Biochemist: Which surface of the target, a TlpA family protein disulfide reductase from Streptomyces, does this nanobody cover?

Structural biologist: A patch made of strands, the helix beside them and nearby loops, including the N-terminal stretch. The structures and binding effects we discuss are all computed, not measured.

Biochemist: Here are the sequences, numbered sequentially along each chain rather than by an antibody scheme.

Target: MKEGERPPAPDFSGTTLEGRTVHLSDYRGEVVVVNAWASWCGPCRIEAPELKKIQQRWKSRGLQVLGIDHDNNRADALAFQHDHHLGYPSLHDPSGRQALKLPHGLVNPQSLPFTIVVDEDGRIAAAQMGAVTATALRKAVTPLLRAAGKTPAAS

Starting nanobody: QVQLQESGGGLVQAGGSLRLSCAASGHTPYINVYGWFRQAPGKEREFVGAIRLIGSRTSYADSVKDRFTISRDNAKNTVYLEMNNLKPEDTAVYYCAAMEFAFMDHYGPDEYDYWGQGTQVTVSS

The two are predicted to dock like this:
Amino acid sequence: MKEGERPPAPDFSGTTLEGRTVHLSDYRGEVVVVNAWASWCGPCRIEAPELKKIQQRWKSRGLQVLGIDHDNNRADALAFQHDHHLGYPSLHDPSGRQALKLPHGLVNPQSLPFTIVVDEDGRIAAAQMGAVTATALRKAVTPLLRAAGKTPAAS
Amino acid sequence: QVQLQESGGGLVQAGGSLRLSCAASGHTPYINVYGWFRQAPGKEREFVGAIRLIGSRTSYADSVKDRFTISRDNAKNTVYLEMNNLKPEDTAVYYCAAMEFAFMDHYGPDEYDYWGQGTQVTVSS
């Protein structure tokens, strides 16, 4: 991976927990926050409200959160999504194959959670291992939303 | 919530070596990148190098490449800048910085969330 360049994001694709087919490329023109999680992951539970805040703040304003669920048991993932009121879709990926498509050195694909921020052109602009906060997410997405012509006044 | 403290600066003769340390404390599990910057009198703060925690991948400014090495002691939450073959133009205040998200195309100081106070390095002719 070359410094100073945004590599193209893999076209994360598959079936959501609810059974709908989704491709990351469906969200071109938006900033996409891709979050890998599992129901058994303690830090994933801690960060879920922070991701919800960002989705709620920017829903239909140029930002989309897309989860990638690593649970083997789909029912466990659905219960987590319901119990934590996740307001965004998640791909069901028990094999963990989606994360393996990422360029090396961004995240440890065997560790959860991680978050990738994808710009409006489908390129990876930022990555974080470990739980995120709404503050860190806002800092990461605001410049991208401004570049896409979608930011409100400074927040 | 993250505090960074540099140490190890001082006066050294040209051609010499020096090792700077950056001790991190606070909410460090959210940090994914540590960086080193420097600022000479009358100049803008410039990037020296960085280490991404995943894979311990390092990057360096061209002016210090092959002379400076960044490493990390995870057990001590400490990042090091080993400076070899020092030149008078390396004279500056050296700053440790840290950021939560690892940005792909921005290496300037605006991307870093936390900053140390700096440590002076002076390289005499």
């Amino acid at each position: 991976m070359k410094e100073g360049e945004r590599p193209p994001a893999p076209d994360f694709s598959g079936t959501t927990l609810e059974g709908r087919t989704v491709h990351l490329s469906d969200y071109r023109g938006e900033v996409v926050v891709v979050n890998a999680w599992a129901s058994w992951c303690g830090p994933c539970r801690i960060e879920a409200p922070e991701l919800k805040k960002i989705q709620q703040r920017w829903k239909s304003r140029g930002l989309q959160v897309l989860g990638i669920d690593h649970d083997n048991n789909r029912a466990d993932a659905l219960a987590f999504q319901h119990d934590h009121h996740l307001g965004y879709p998640s791909l069901h990926d028990p094999s963990g194959r989606q994360a393996l498509k990422l360029p090396h050195g961004l995240v440890n694909p065997q560790s959860l959670p991680f978050t990738i921020v994808v710009d409006e052109d489908g390129r990876i602009a930022a990555a974080q291992m470990g739980a995120v906060t709404a503050t860190a997410l806002r800092k990461a997405v605001t410049p991208l939303l401004r570049a896409a012509g979608k930011t409100p006044a400074a927040s | 919530q993250v505090q960074l403290q540099e140490s190890g600066g001082g006066l050294v003769q040209a051609g010499g070596s020096l090792r700077l340390s950056c001790a991190a404390s606070g909410h460090t599990p959210y940090i994914n990148v540590y960086g080193w910057f420097r600022q000479a009198p009358g100049k803008e703060r410039e990037f020296v190098g960085a280490i991404r925690l995943i894979g311990s991948r390092t990057s360096y400014a061209d002016s210090v490449k092959d002379r400076f090495t960044i490493s990390r002691d995870n057990a001590k939450n400490t990042v090091y800048l080993e400076m070899n073959n020092l030149k008078p133009e390396d004279t500056a205040v050296y700053y440790c910085a840290a950021m939560e998200f690892a940005f792909m195309d921005h290496y300037g100081p605006d991307e870093y969330d936390y900053w140390g106070q700096g440590t002076q390095v002076t390289v005499s002719s």

What does Tyr30Asn, in the nanobody's CDR1, do?

Structural biologist: It gives a predicted gain. Tyrosine rests against the target's Ala131, whereas asparagine only grazes the stretch from Gln128 to Ala131. The binder's Glu100 also loses contact with the target's Ala136, so the contacts don't explain the improvement. This variant becomes the current lead.

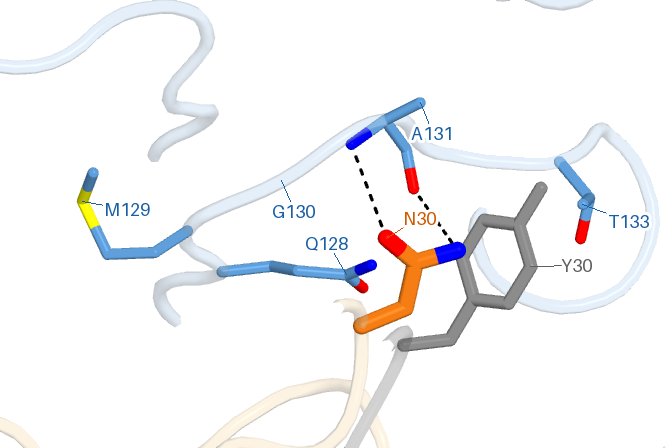
Tyr30Asn near target Gln128 to Ala131, with the old side chain gray, the new one orange and target residues blue. Here and below, any dashes link polar atoms that lie close in one sampled model; the description keeps to bonds found in a majority of the models.

Biochemist: And Phe103Leu, in CDR3?

Structural biologist: That is expected to hurt. The ring lies against the target's Ala126 and Ala140, bridging strand and helix. Leucine merely brushes Ala125 and Ala126, probably lacking the reach to span the gap. Phenylalanine stays.

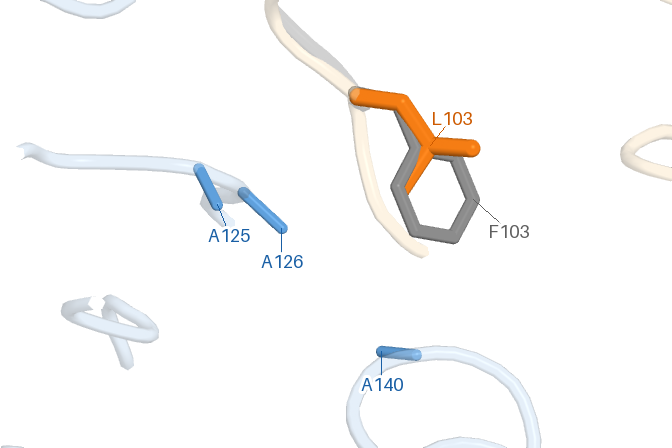
Phe103Leu with target Ala125, Ala126 and Ala140.

Biochemist: What about Phe103Tyr?

Structural biologist: The modelled interaction gets stronger, making this the current lead. Tyrosine keeps a flat ring against both target alanines, though that doesn't explain its advantage. No hydrogen bond appears for the hydroxyl, and the binder's Arg52 and Arg57 lose contacts with the target's Glu3 and Met1, respectively.

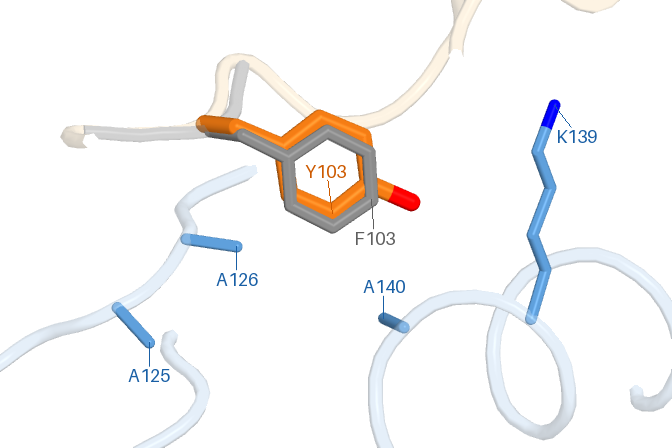
Phe103Tyr with target Ala125, Ala126, Lys139 and Ala140.

Biochemist: How does a variant combining Asn30Arg, Ile54Trp in CDR2 and Tyr103Lys fare?

Structural biologist: It brings a large predicted loss and is dropped. In the current lead, Asn30 hydrogen-bonds to the backbone of the target's Ala131; arginine doesn't. Lysine gives up the ring's snug fit against Ala126 and Ala140. Tryptophan actually adds contact with the target's Asn108 and a hydrogen bond to Val107's backbone. With the substitutions made together, none can be blamed individually.

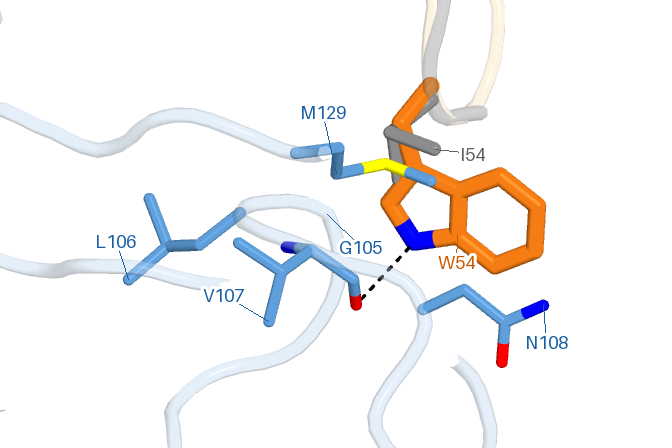
Ile54Trp with target Gly105 to Asn108 and Met129.

Biochemist: What happens with Met104Arg, in CDR3?

Structural biologist: The modelled interaction gets much weaker, and no reliable binding pose emerges. Methionine nestles among the target's Arg6, Pro7, Leu106, Ile124 and Ala125, while its backbone hydrogen-bonds to those of Gly4 and Ala125. A positive charge probably suits this largely nonpolar site poorly, especially beside Arg6. Methionine is kept.

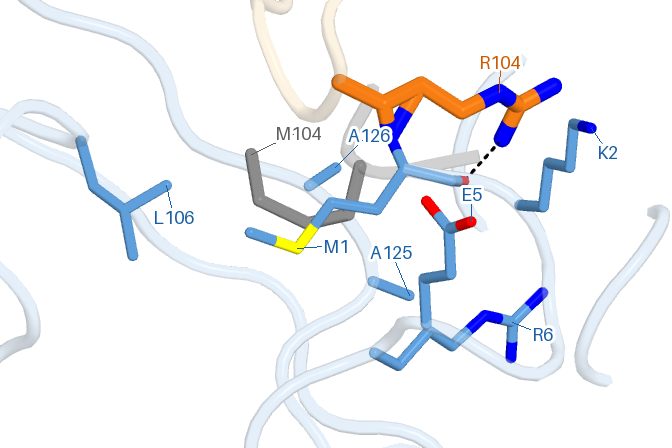
Met104Arg with target Met1, Lys2, Glu5, Arg6, Leu106, Ala125 and Ala126.

Biochemist: And Ala102Val, in the same loop?

Structural biologist: It is expected to help and is carried forward. Both residues make the same backbone hydrogen bond with the target's Ala127. Elsewhere, the binder's Glu100 gains a hydrogen bond to the target's Thr133, while its Glu111 loses one to Lys139. Valine favors an extended backbone, so it may steady this stretch against the target strand.

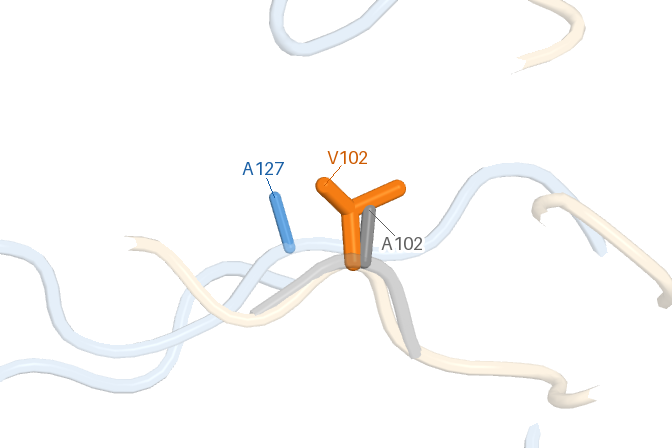
Ala102Val beside target Ala127.

Biochemist: What about Pro29Gly and Asn30Gly in CDR1, together with Glu111Tyr in CDR3?

Structural biologist: The combination yields a predicted gain and becomes the current lead. Gly30 trades asparagine's contacts with the target's Ala131 for a backbone hydrogen bond to Gln128. Position 29 still only skims the target near Met129, as position 111 does at Lys139. The binder's Glu100 now lies against Gln128 and bonds to Thr133's backbone, and its Tyr107 bonds to Gly4's backbone. The glycines may let CDR1 settle differently, but no substitution can be credited alone.

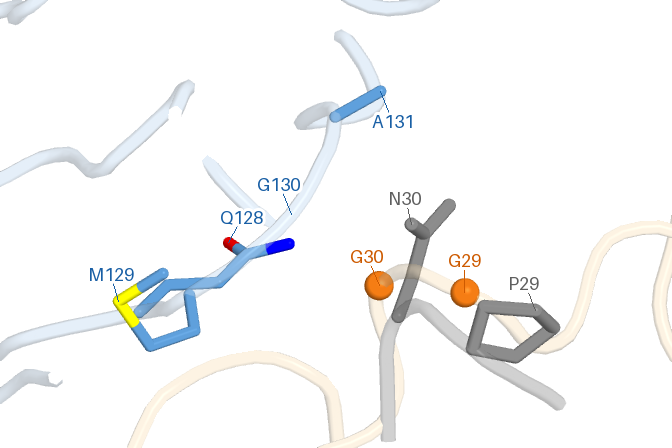
Asn30Gly and Pro29Gly with target Gln128 to Ala131.

Biochemist: What does Phe101Gly do in CDR3?

Structural biologist: It is expected to hurt badly, so it is discarded. The ring fills a pocket between strands and helix, lined by the target's Thr115, Val117, Ala126 to Gln128, Val132, Ala136, Leu137 and Ala140. Glycine leaves that mostly hydrophobic space vacant, and the binder's Gly30 and Glu100 lose their hydrogen bonds to Gln128. The ring appears to anchor its neighbors too.

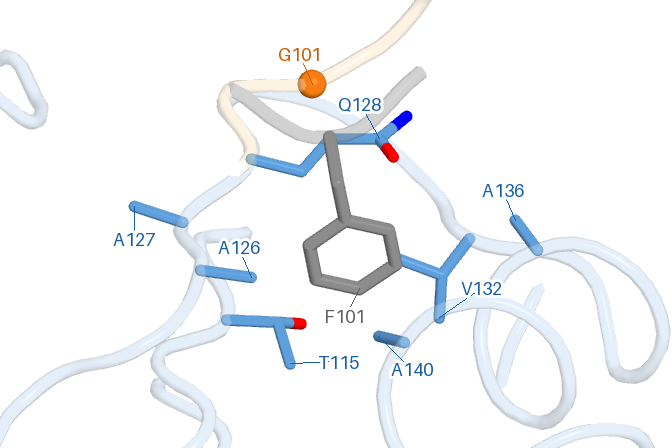
Phe101Gly with target Thr115, Ala126 to Gln128, Val132, Ala136 and Ala140.

Biochemist: And Asp113Trp, toward the end of CDR3?

Structural biologist: The result is a predicted loss. Aspartate forms a salt bridge with the target's Lys139. Tryptophan leans against Thr135 and Lys139 but cannot pair with the charge, and the binder's Glu100 loses its hydrogen bonds to Gln128 and Thr133. The added bulk seems a poor trade, and aspartate stays.

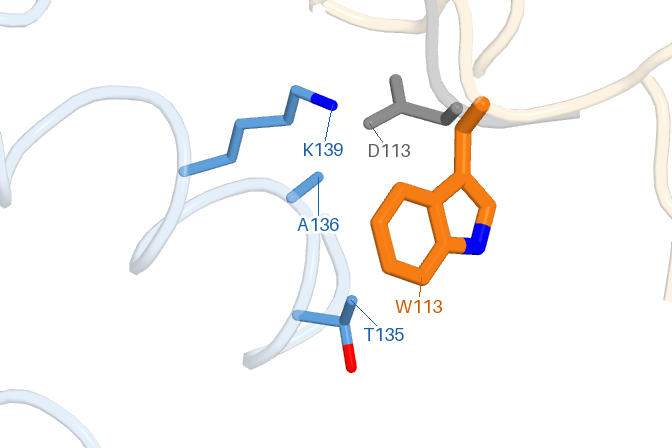
Asp113Trp with target Thr135, Ala136 and Lys139.

Biochemist: How about Ile54Leu?

Structural biologist: The modelled interaction is essentially unchanged. Isoleucine touches the target's Gly105 and Met129, and leucine touches Val107 and Met129. These similarly sized hydrophobic side chains seem to serve equally well. The current lead keeps isoleucine.

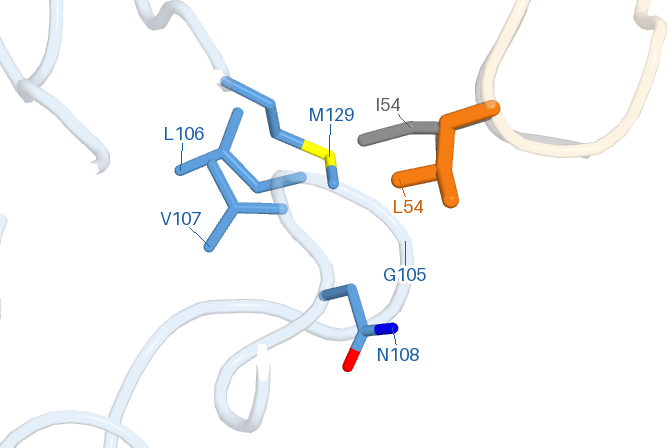
Ile54Leu with target Gly105 to Asn108 and Met129.

Biochemist: What is the effect of Glu100Thr, in CDR3?

Structural biologist: It weakens the modelled interaction and isn't adopted. Glutamate lies along the target's Gln128, Thr133 and Ala136, hydrogen-bonding to Gln128 and to both the side chain and backbone of Thr133. Threonine makes only glancing contact and none of those bonds. Although polar, it is probably too short.

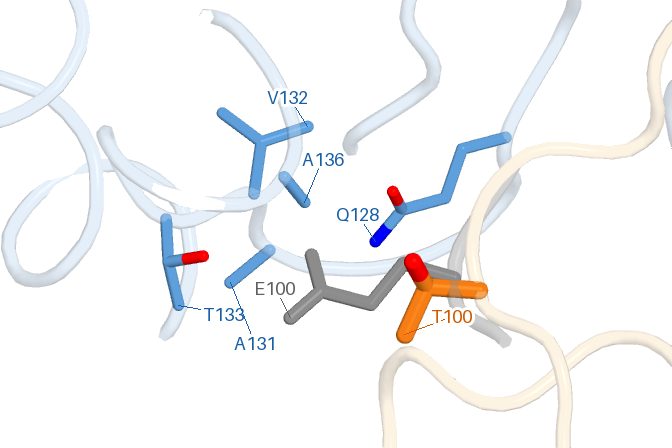
Glu100Thr with target Gln128, Ala131 to Thr133 and Ala136.

Biochemist: And Val102Phe?

Structural biologist: It is expected to make little difference, so valine remains. The backbone bond with the target's Ala127 persists, the ring reaches Met1 and Glu3, and the binder's Arg52 gains a hydrogen bond to Leu106's backbone. There seems to be room for a ring, but extra contact brings no predicted reward.

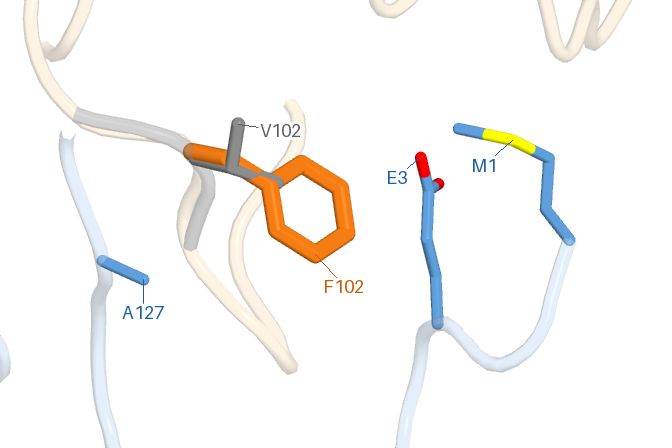
Val102Phe with target Met1, Glu3 and Ala127.

Biochemist: What comes of combining Gly29Asn and Asn32Arg in CDR1 with Ile54Glu?

Structural biologist: A large predicted loss, with no trustworthy placement of the nanobody, so the variant is set aside. In the current lead, Gly29 hardly meets the target, Asn32 sits against the target's Gln128 and Met129 and bonds to the latter's backbone, and Ile54 also touches Met129. Charges around that methionine may be unwelcome, but the substitutions' effects can't be separated.

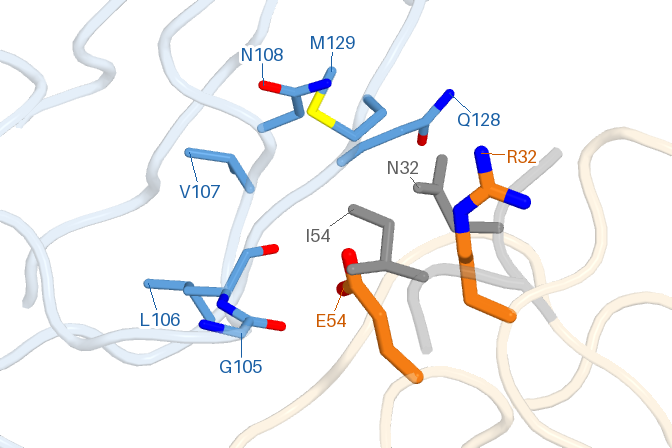
Ile54Glu and Asn32Arg with target Gly105 to Asn108, Gln128 and Met129.

Biochemist: What about Phe101His?

Structural biologist: The modelled interaction becomes far weaker, and the pose is too uncertain to interpret. Histidine is aromatic, but smaller and more polar than phenylalanine. Burying its nitrogens among the target's Val117, Val132 and Leu137 is probably costly. Phenylalanine is retained.

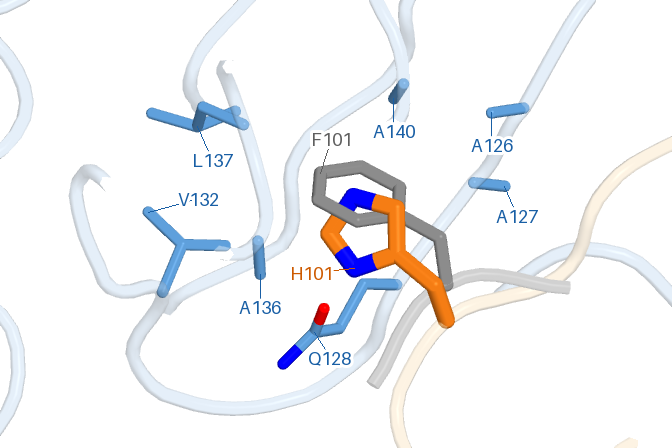
Phe101His with target Ala126 to Gln128, Val132, Ala136, Leu137 and Ala140.

Biochemist: And Phe101Trp?

Structural biologist: That is expected to hurt, though less than glycine or histidine, and is not kept. Tryptophan touches the same pocket residues and adds a hydrogen bond to the backbone of the target's Ala136. However, the binder's Gly30 and Glu100 lose their bonds to Gln128, suggesting that the bigger ring disturbs the pocket's rim.

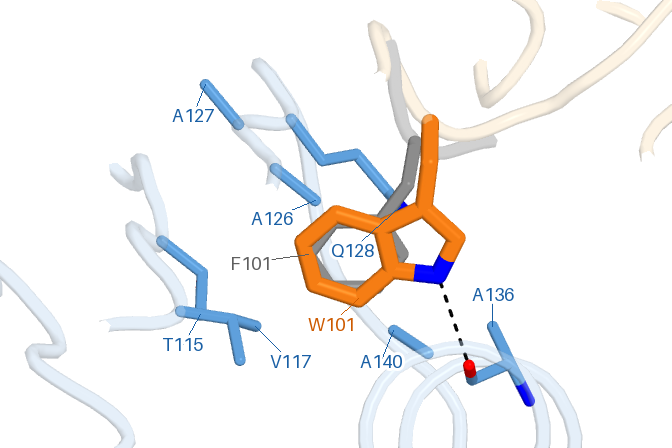
Phe101Trp with target Thr115, Val117, Ala126 to Gln128, Ala136 and Ala140.

Biochemist: How does Asn32Phe do alongside Tyr103Arg and Met104Arg?

Structural biologist: The predicted loss is large, no dependable pose is found, and the current lead stands. Phenylalanine cannot supply asparagine's side-chain hydrogen bonding near the target's Met129, and the arginines replace residues that cover largely nonpolar surface. Met104Arg alone gives a large predicted loss, so it may suffice here, leaving the other substitutions' effects unknown.

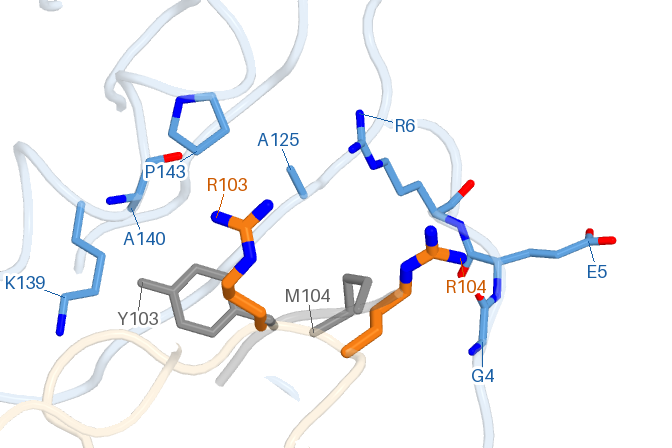
Met104Arg and Tyr103Arg, laid onto the earlier design's pose, with target Gly4 to Arg6, Ala125, Lys139, Ala140 and Pro143.

Biochemist: Which design is best overall?

Structural biologist: The one differing from the start by Pro29Gly, Tyr30Gly, Ala102Val, Phe103Tyr and Glu111Tyr. It shows a large predicted gain over the starting nanobody, with a confidently modelled interface.

Final nanobody: QVQLQESGGGLVQAGGSLRLSCAASGHTGGINVYGWFRQAPGKEREFVGAIRLIGSRTSYADSVKDRFTISRDNAKNTVYLEMNNLKPEDTAVYYCAAMEFVYMDHYGPDYYDYWGQGTQVTVSS

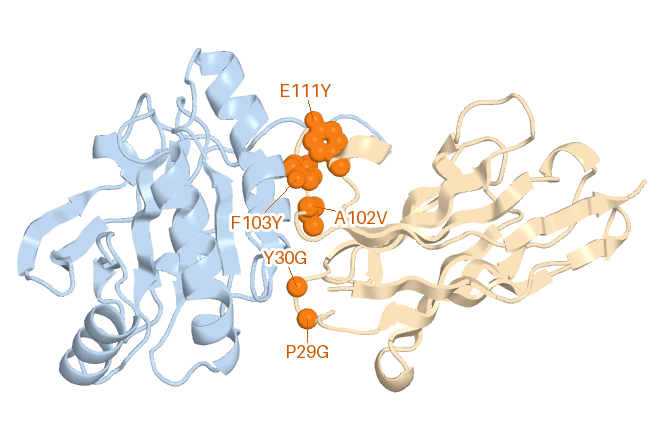
The whole final complex, with the target pale blue, the binder pale orange and side chains that differ from the start as orange spheres.

Biochemist: So what does this target want from a binder?

Structural biologist: The predictions favor a CDR3 whose backbone bonds to the target's Ala125 and Ala127, with Phe101 filling the pocket between strands and helix and Met104 lying by Pro7, Leu106 and Ile124. They favor a ring at binder position 103, preferably tyrosine, and valine or phenylalanine at 102.

Around that core, they favor Glu100 reaching the target's Gln128 and Thr133, and Asp113 pairing with Lys139. The binder's Asp105 pairs with the target's Arg6 and its Asn32 bonds to Met129, though neither is varied alone. Position 30 does well with a small residue, and 54 with isoleucine or leucine.

The changes to avoid, by these predictions, are emptying, enlarging or adding polarity to the side chain at 101, placing a positive charge at 104, shortening 100 or 103, and trading the salt bridge at 113 for bulk.